# A minibinder for Mesomycoplasma uracil-DNA glycosylase

The target was uracil-DNA glycosylase from Mesomycoplasma.

Target sequence: MEYKNYQIYPEKQDLFRAIELTSLENLKIVIVGQDPYHQKGQADGLAFSSRAKILPPSLKNIFSEIKKSYPNFSKTDGNLQNWAKQGVLLLNTVLSVRESSPNSHEKIGWQTFSLNLINFILSNKKDIVFLILGQKAKTCLKNVDFSAQKVFFIHILRP

Starting binder sequence: MDLFSNASKSERKYAAVKLLRAIAYALVHADGGSSYLLDENGEEKELTPEEAKEEMEKAAERMAEREEKKRQ

Structure prediction before any mutation:
């Protein structure tokens, strides 16, 4: 019903791209965002990653900070698959979104799916570094036991 | 890890530090937010920018040490 009546991002083939690209064996870092970019051409199945020619502001800011610490950084496209293939799980708590409607799929079950995935990781790994970005992601994970892991929570005042 | 494509061999050793710092600082810088670490009791401890840098460096250094030991 939803897919017949609305444009949904990312494309269906990209929906689980984060867990397809990052193996449990290689896992080192989990970065948890909220929901995908909601404009045409942006979302690609990895949190913060984008296929858009014009980078979304959050990704521009991340690249700007990388350049301050690594002056040889010259990447111009927003596809972060190289990070994912090297053990950085780029996971949103909500994996799909209706075009131009941020958070539109927040309540259709994705947060339960993502919570189960996080708990599965915690059952099989320790010493993973988690970076949890924003209040919605924090709220989704509020009851998770991270005691065997290193967890940073980033409070974002202007999402 | 070779997250940035043009990293020297020495720079690859600490790529995780640079990634964690870049993401955290980009979001805090843009929005005036704060960083928190979960302590041993599961409670949030707000970190100054300096404390956040130190904790991220410690976490990434432990990660680099574990990777090095796996290869020996």
């Amino acid at each position: 019903m939803e897919y017949k009546n609305y444009q949904i991002y990312p494309e269906k083939q990209d929906l689980f791209r984060a867990i397809e690209l990052t193996s449990l064996e290689n896992l080192k870092i989990v970065i948890v965002g909220q929901d995908p970019y909601h404009q045409k051409g942006q979302a690609d199945g990895l949190a913060f990653s984008s296929r858009a020619k014009i980078l979304p502001p959050s990704l521009k800011n991340i690249f700007s900070e990388i350049k301050k610490s690594y002056p040889n950084f010259s990447k111009t496209d927003g596809n972060l698959q190289n990070w994912a293939k090297q053990g950085v799980l780029l996971l949103n708590t909500v994996l799909s979104v209706r075009e131009s409607s941020p958070n539109s799929h927040e309540k259709i079950g994705w947060q339960t799916f993502s919570l189960n995935l996080i708990n599965f990781i915690l059952s099989n790994k320790k010493d993973i570094v988690f970076l949890i970005l924003g209040q919605k992601a924090k709220t989704c994970l509020k009851n998770v036991d991270f005691s065997a892991q290193k967890v940073f929570f980033i409070h974002i005042l202007r999402p | 890890m070779d997250l940035f494509s043009n990293a020297s061999k020495s720079e690859r050793k600490y790529a995780a530090v640079k990634l964690l710092r870049a993401i955290a600082y980009a979001l805090v810088h843009a929005d005036g937010g704060s960083s928190y670490l979960l302590d041993e009791n599961g409670e949030e401890k707000e970190l100054t920018p300096e404390e956040a840098k130190e904790e991220m460096e410690k976490a990434a250094e432990r990660m680099a040490e574990r990777e090095e030991k796996k290869r020996q």

All structures and binding outcomes here are computational predictions, not assay results.

## Helix 2 and the strand edge

Under G33A/M63Q, the binder's predicted affinity moved downward. Binder G33, in a loop, had grazed target H155 and L157, while M63, in helix 2, had rested against target K28 and I29. The variant could not be placed reliably, so neither substitution could be singled out. The starting design remained the current lead.

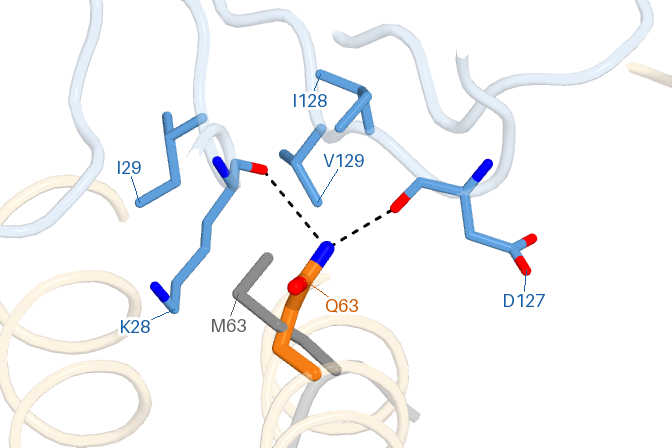
M63Q near target K28, I29 and V129, with the old side chain gray, the new one orange and target residues blue. In every panel, a dashed line is a polar contact in that particular model; the text counts only contacts that most of the models share.

Following E55I, the binder was predicted to bind much more weakly. Binder E55, in helix 2, had formed a salt bridge with target K150 and leaned on F152. Isoleucine cannot pair with a lysine's charge, which may explain why no dependable pose emerged.

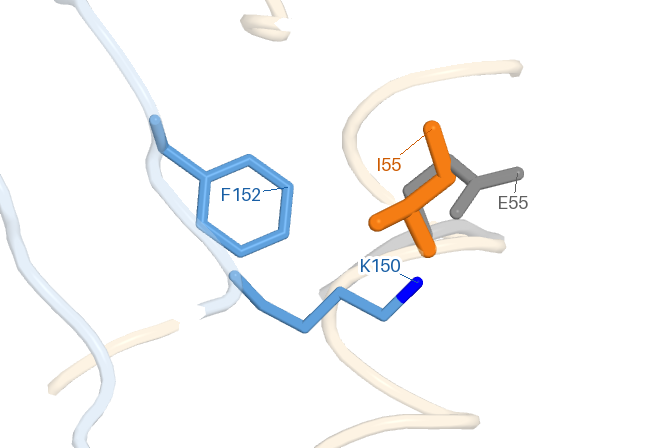
E55I beside target K150 and F152.

The A59P variant came next, and its modelled binding was far weaker than the current lead's. Binder A59 had lightly touched target V129 and K150. Proline lacks the amide hydrogen that a helix needs, so a distorted helix 2 plausibly accounted for the uncertain placement.

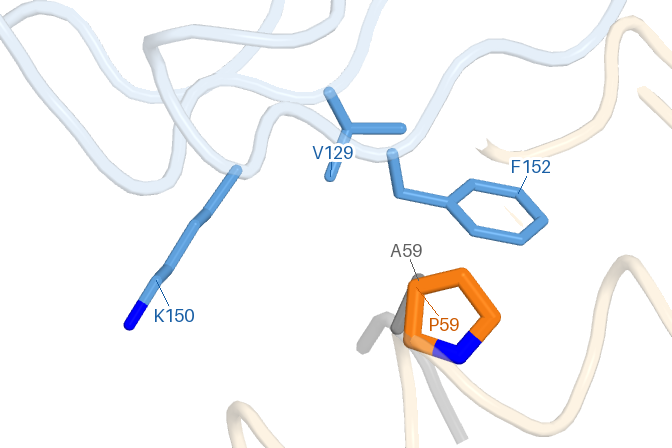
A59P near target V129, K150 and F152.

The Y36F variant was predicted to bind far better. In binder strand 1, both rings lay against target F153 and H155, and both residues formed a backbone hydrogen bond with F153. Elsewhere, binder S5 gained a backbone-mediated hydrogen bond with target Y70, and binder I23 reached target F48. The site may prefer a ring without a polar hydroxyl, although the unchanged local contacts did not explain so large a gain. This variant became the current lead.

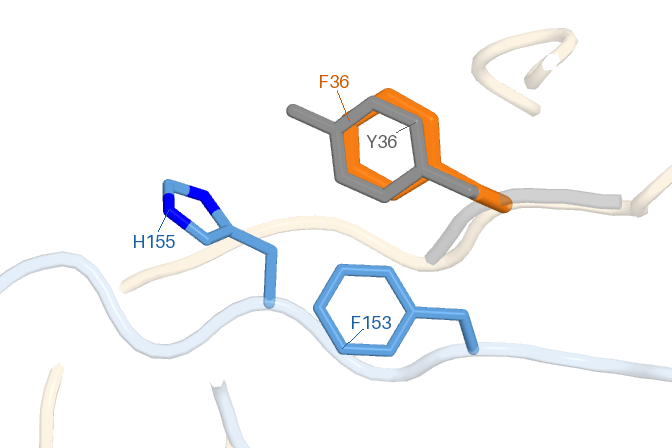
Y36F beside target F153 and H155.

## Helix 1 and the N-terminal loop

Y14R was strongly unfavorable for predicted binding. Binder Y14, in helix 1, had no persistent contact with the target, yet the arginine variant had no trustworthy pose. The contacts offered no explanation.

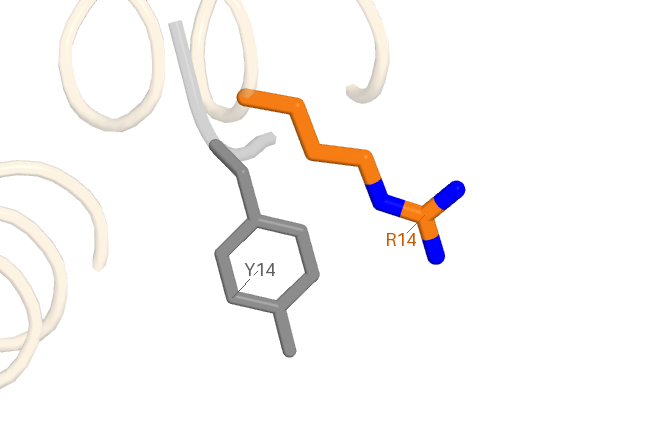
Y14R, with no target residue close enough to draw.

For F4M/K18L/Y25T, predicted binding deteriorated sharply. Binder F4, in the N-terminal loop, had nestled among target I66, Y70 and F73, whereas methionine only brushed Q86. In helix 1, L18 gave up the lysine's hydrogen bond to the backbone of target S69 and met Y70 instead, and T25 lost the tyrosine's contact with target E65. Binder D2 also lost hydrogen bonds to target N82 and Q86. Any of these losses could have contributed.

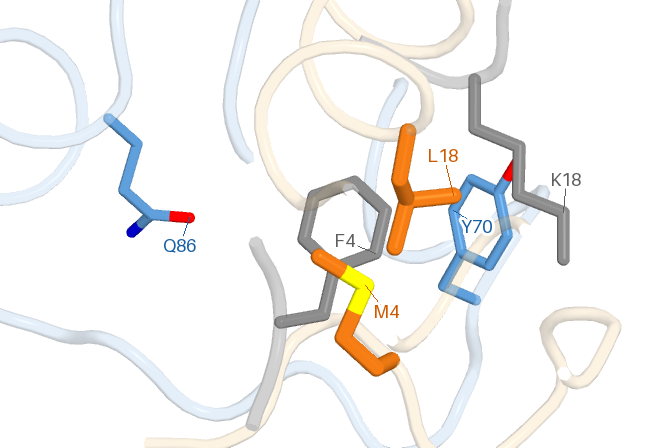
F4M and K18L near target Y70 and Q86, with the old binder laid onto the new pose.

Under A24I/D31E, computed affinity fell steeply. In binder helix 1, I24 added target L131 and F152 to the alanine's contact with I154. D31 had lain against target I156 and R158 and shared a backbone hydrogen bond with R158, but the longer glutamate only skimmed N61, I156 and L157. The extra hydrophobic contact came with a looser helix end, and this step could not separate their effects.

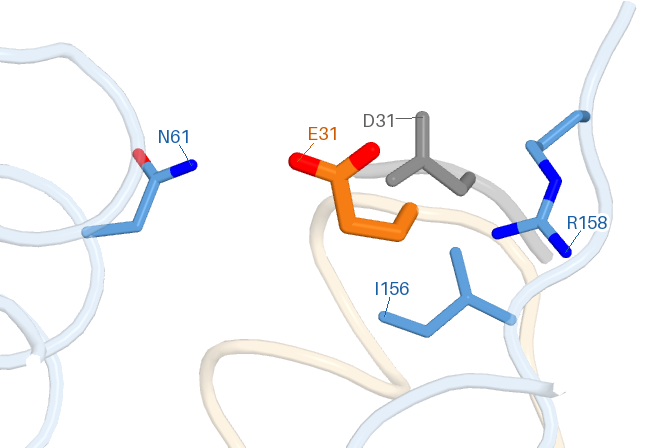
D31E near target N61, I156 and R158.

Following Y25M/R66Q, the binder was expected to bind much more weakly. Binder Y25 had covered target E65, and R66, in helix 2, had touched target D127 and hydrogen-bonded to its backbone. The new complex was too uncertain to interpret. Losing a positive charge beside an aspartate was one possible cost, and losing the ring was another.

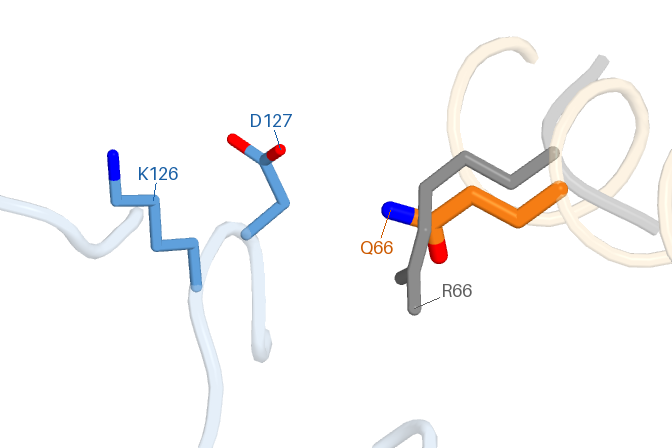
R66Q near target K126 and D127.

## The strand pairing and its flanks

The S34R variant's predicted binding was weaker than the current lead's. Position 34, in binder strand 1, kept its backbone hydrogen bond with target H155, a bond that needs no particular side chain. Farther away, binder K18 gained contact with target Y70, but the S5 and I23 contacts that had arrived with Y36F disappeared. The cost seemed to be indirect.

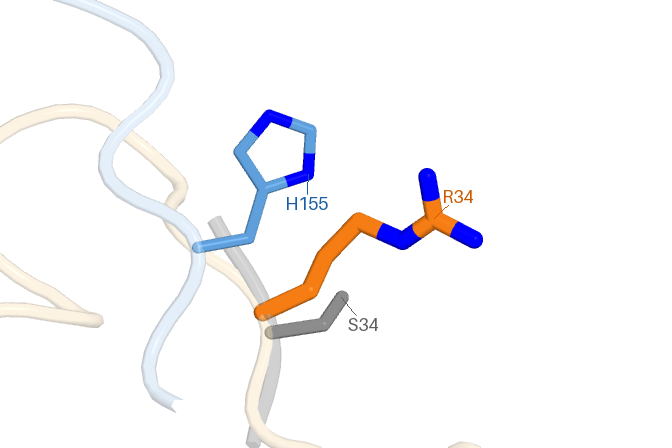
S34R beside target H155.

The A7L/K18F/E55A variant probably bound far worse, according to the prediction, which gave it no settled position. Binder A7 had only grazed target Y70, but K18 had hydrogen-bonded to target S69 and E55 had paired with target K150. Removing that acid echoed E55I, though the other substitutions could also have mattered.

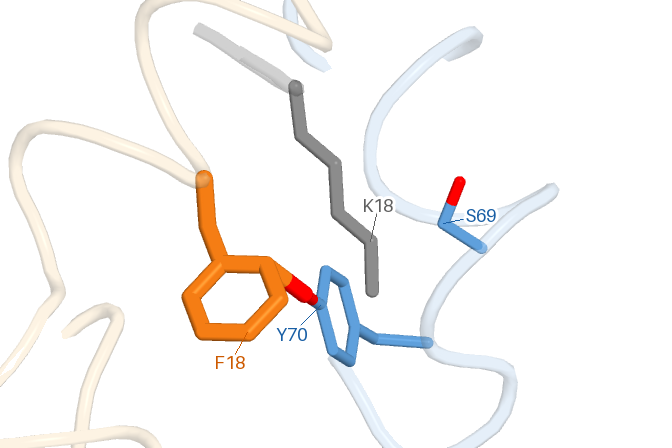
K18F near target S69 and Y70.

A22R/F36K was highly unfavorable for modelled binding. Binder A22, in helix 1, had fitted against target E65 and I66, and F36 against target F153 and H155. No reliable complex was found. Arginine may have been too large for the first site, and lysine would have replaced a ring with a charge near target K138.

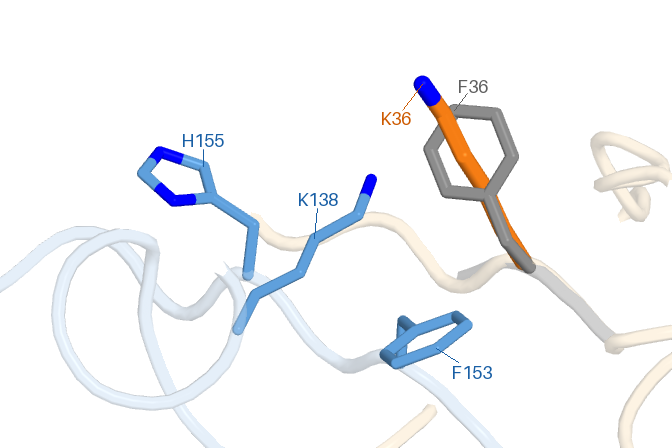
F36K near target K138, F153 and H155.

For G33S, predicted binding deteriorated greatly, and the pose became uncertain. Binder G33 had made only glancing contact with target H155 and L157. Glycine allows backbone angles that other residues resist, so the loop leading into strand 1 may have depended on it. That reading also fitted the earlier variant containing G33A.

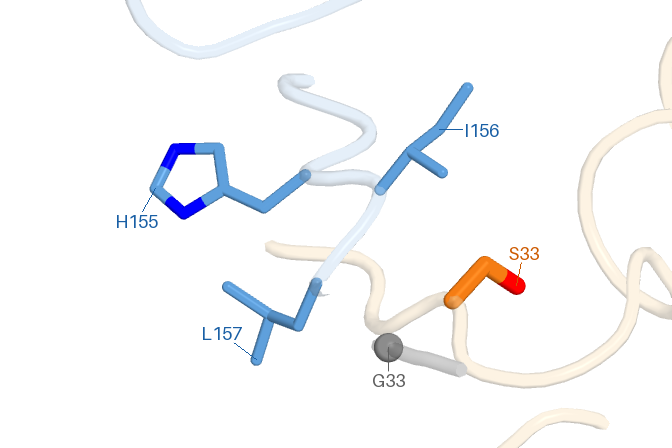
G33S near target H155, I156 and L157.

## The helix 1 face and its neighbors

Under K9E/Y25R/A30H, predicted affinity moved upward. All were in binder helix 1, where position 9 made no lasting target contact before or after. R25 kept the tyrosine's contact with target E65 and added a salt bridge, despite the like charge of target K68 nearby. H30 settled against target N61, which alanine had scarcely reached. Charge pairing and fuller contact were plausible contributors, but neither was tested alone. This variant became the current lead.

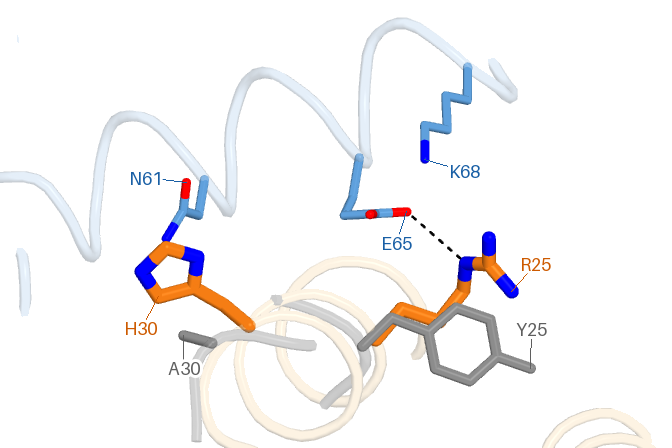
Y25R and A30H near target N61, E65 and K68.

Following A24I, now alone, the binder was predicted to bind much more weakly. Binder I24 again touched target L131 and F152 as well as I154, while the binder's N-terminus traded its contacts with target K28, N82 and Q86 for others. More contact need not mean a better fit: the extra bulk may have shifted the helix on the target.

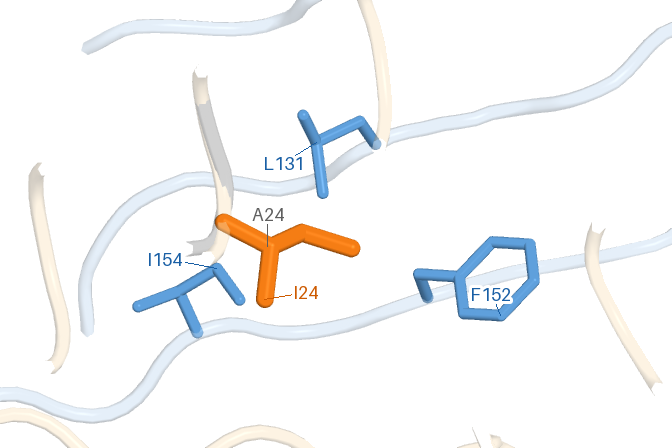
A24I against target L131, F152 and I154.

The L27F/S34R variant's computed binding was stronger than the current lead's. In helix 1, binder L27 had touched target L133 and I154, whereas phenylalanine spanned F48, L133 and I156. R34 preserved the backbone bond with target H155. Since S34R alone had lowered predicted binding, the ring's fit in this hydrophobic patch was a tempting explanation, but the background had changed and L27F was never isolated. Both were carried forward in the new lead.

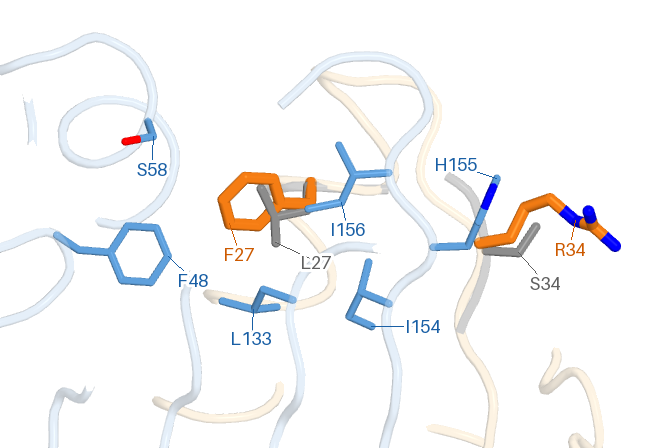
L27F and S34R near target F48, L133, H155 and I156.

The A24L/A59S/R66E variant was predicted to bind worse. Binder L24 pressed more fully on target I154, while S59 loosened the alanine's contact with target V129 and K150. Binder R66 had hydrogen-bonded to the backbones of target K126 and D127, whereas E66 put a negative charge beside D127. Repulsion was a reasonable suspect, as was the added bulk at position 24.

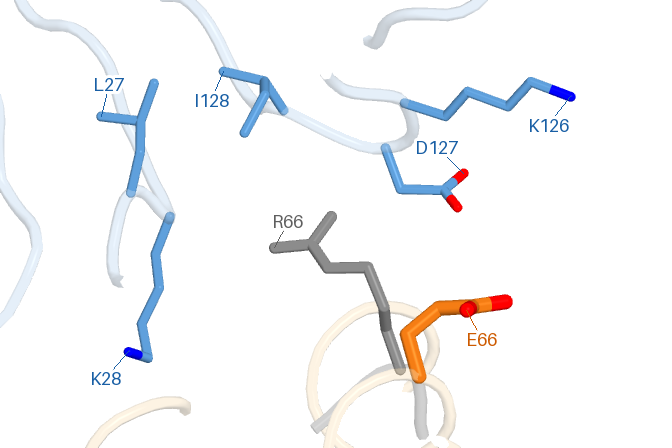
R66E near target K28, K126 and D127.

## Along helix 1

Y14R, made on the current lead, was favorable for predicted binding. Neither side chain at binder position 14 held a steady target contact. Nearby, however, binder E9 formed a salt bridge with target K28, and binder K13 and A16 closed in on the same lysine, while N-terminal contacts with target S74 and K75 were lost. The same substitution had been strongly unfavorable earlier, so its effect apparently depended on the background, perhaps on the since-acquired E9. This variant became the current lead.

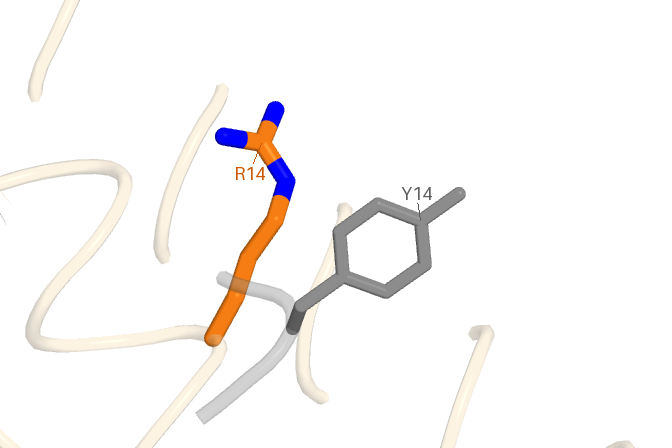
Y14R with the old binder laid onto the new pose and no target residue close enough to draw.

For V17T, modelled binding deteriorated. Binder V17 had brushed target I29 and V129, but threonine kept no regular contact, and binder E9, K13 and A16 all lost target K28. Threonine is similar in shape to valine, so its hydroxyl may have suited this nonpolar spot poorly.

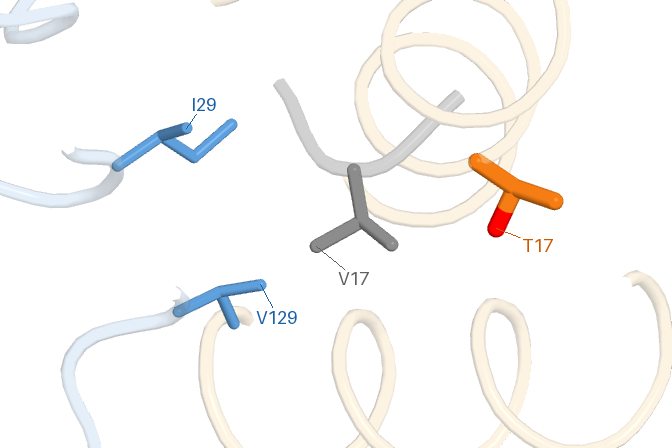
V17T near target I29 and V129.

Under A26F/E55D, predicted affinity dropped sharply. Binder A26 had sat against target N61 and I62, where a ring might not fit. Aspartate kept the charge at binder position 55 but may have been too short to reach target K150. Without a credible pose, these explanations could not be told apart.

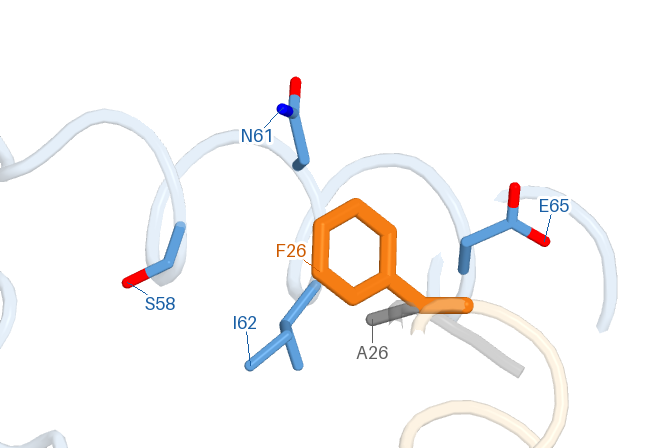
A26F near target S58, N61, I62 and E65.

## The whole interface

The best design carried K9E/Y14R/Y25R/L27F/A30H/S34R/Y36F. It was predicted to bind far better than the starting design, and its interface was modelled with confidence.

Final binder sequence: MDLFSNASESERKRAAVKLLRAIARAFVHHDGGRSFLLDENGEEKELTPEEAKEEMEKAAERMAEREEKKRQ

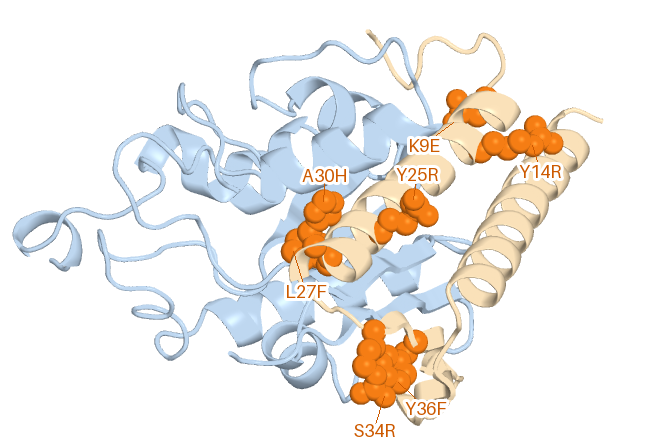
The final complex, with the target pale blue, the binder pale orange and side chains that differ from the start as orange spheres.

The predictions favored a hydrophobic face on binder helix 1, with L19, L20, I23 and F27 covering target W83, I29, I31, I62, L131, F48 and L133, and with L3 and F4 beside target W83. They kept small alanines at binder positions 22, 24 and 26, with the clearest evidence at 24, and a nonpolar valine at 17. In strand 1, they favored backbone pairing from binder positions 34, 36 and 38 to target H155, F153 and V151, with phenylalanine at 36 and glycine at 33 in the preceding loop.

Around this core, the favored design matched the target's charges: binder E55 with target K150, E9 with K28, E44 with K138, R25 with E65, and R62 and R66 with D127. Of these pairings, only the one at position 55 was probed by a lone substitution. The predictions argued against replacing E55 or G33, enlarging A24, putting proline in helix 2 and, less directly, placing an acid beside target D127. Arginine at binder positions 14 and 34 was favored only in some backgrounds.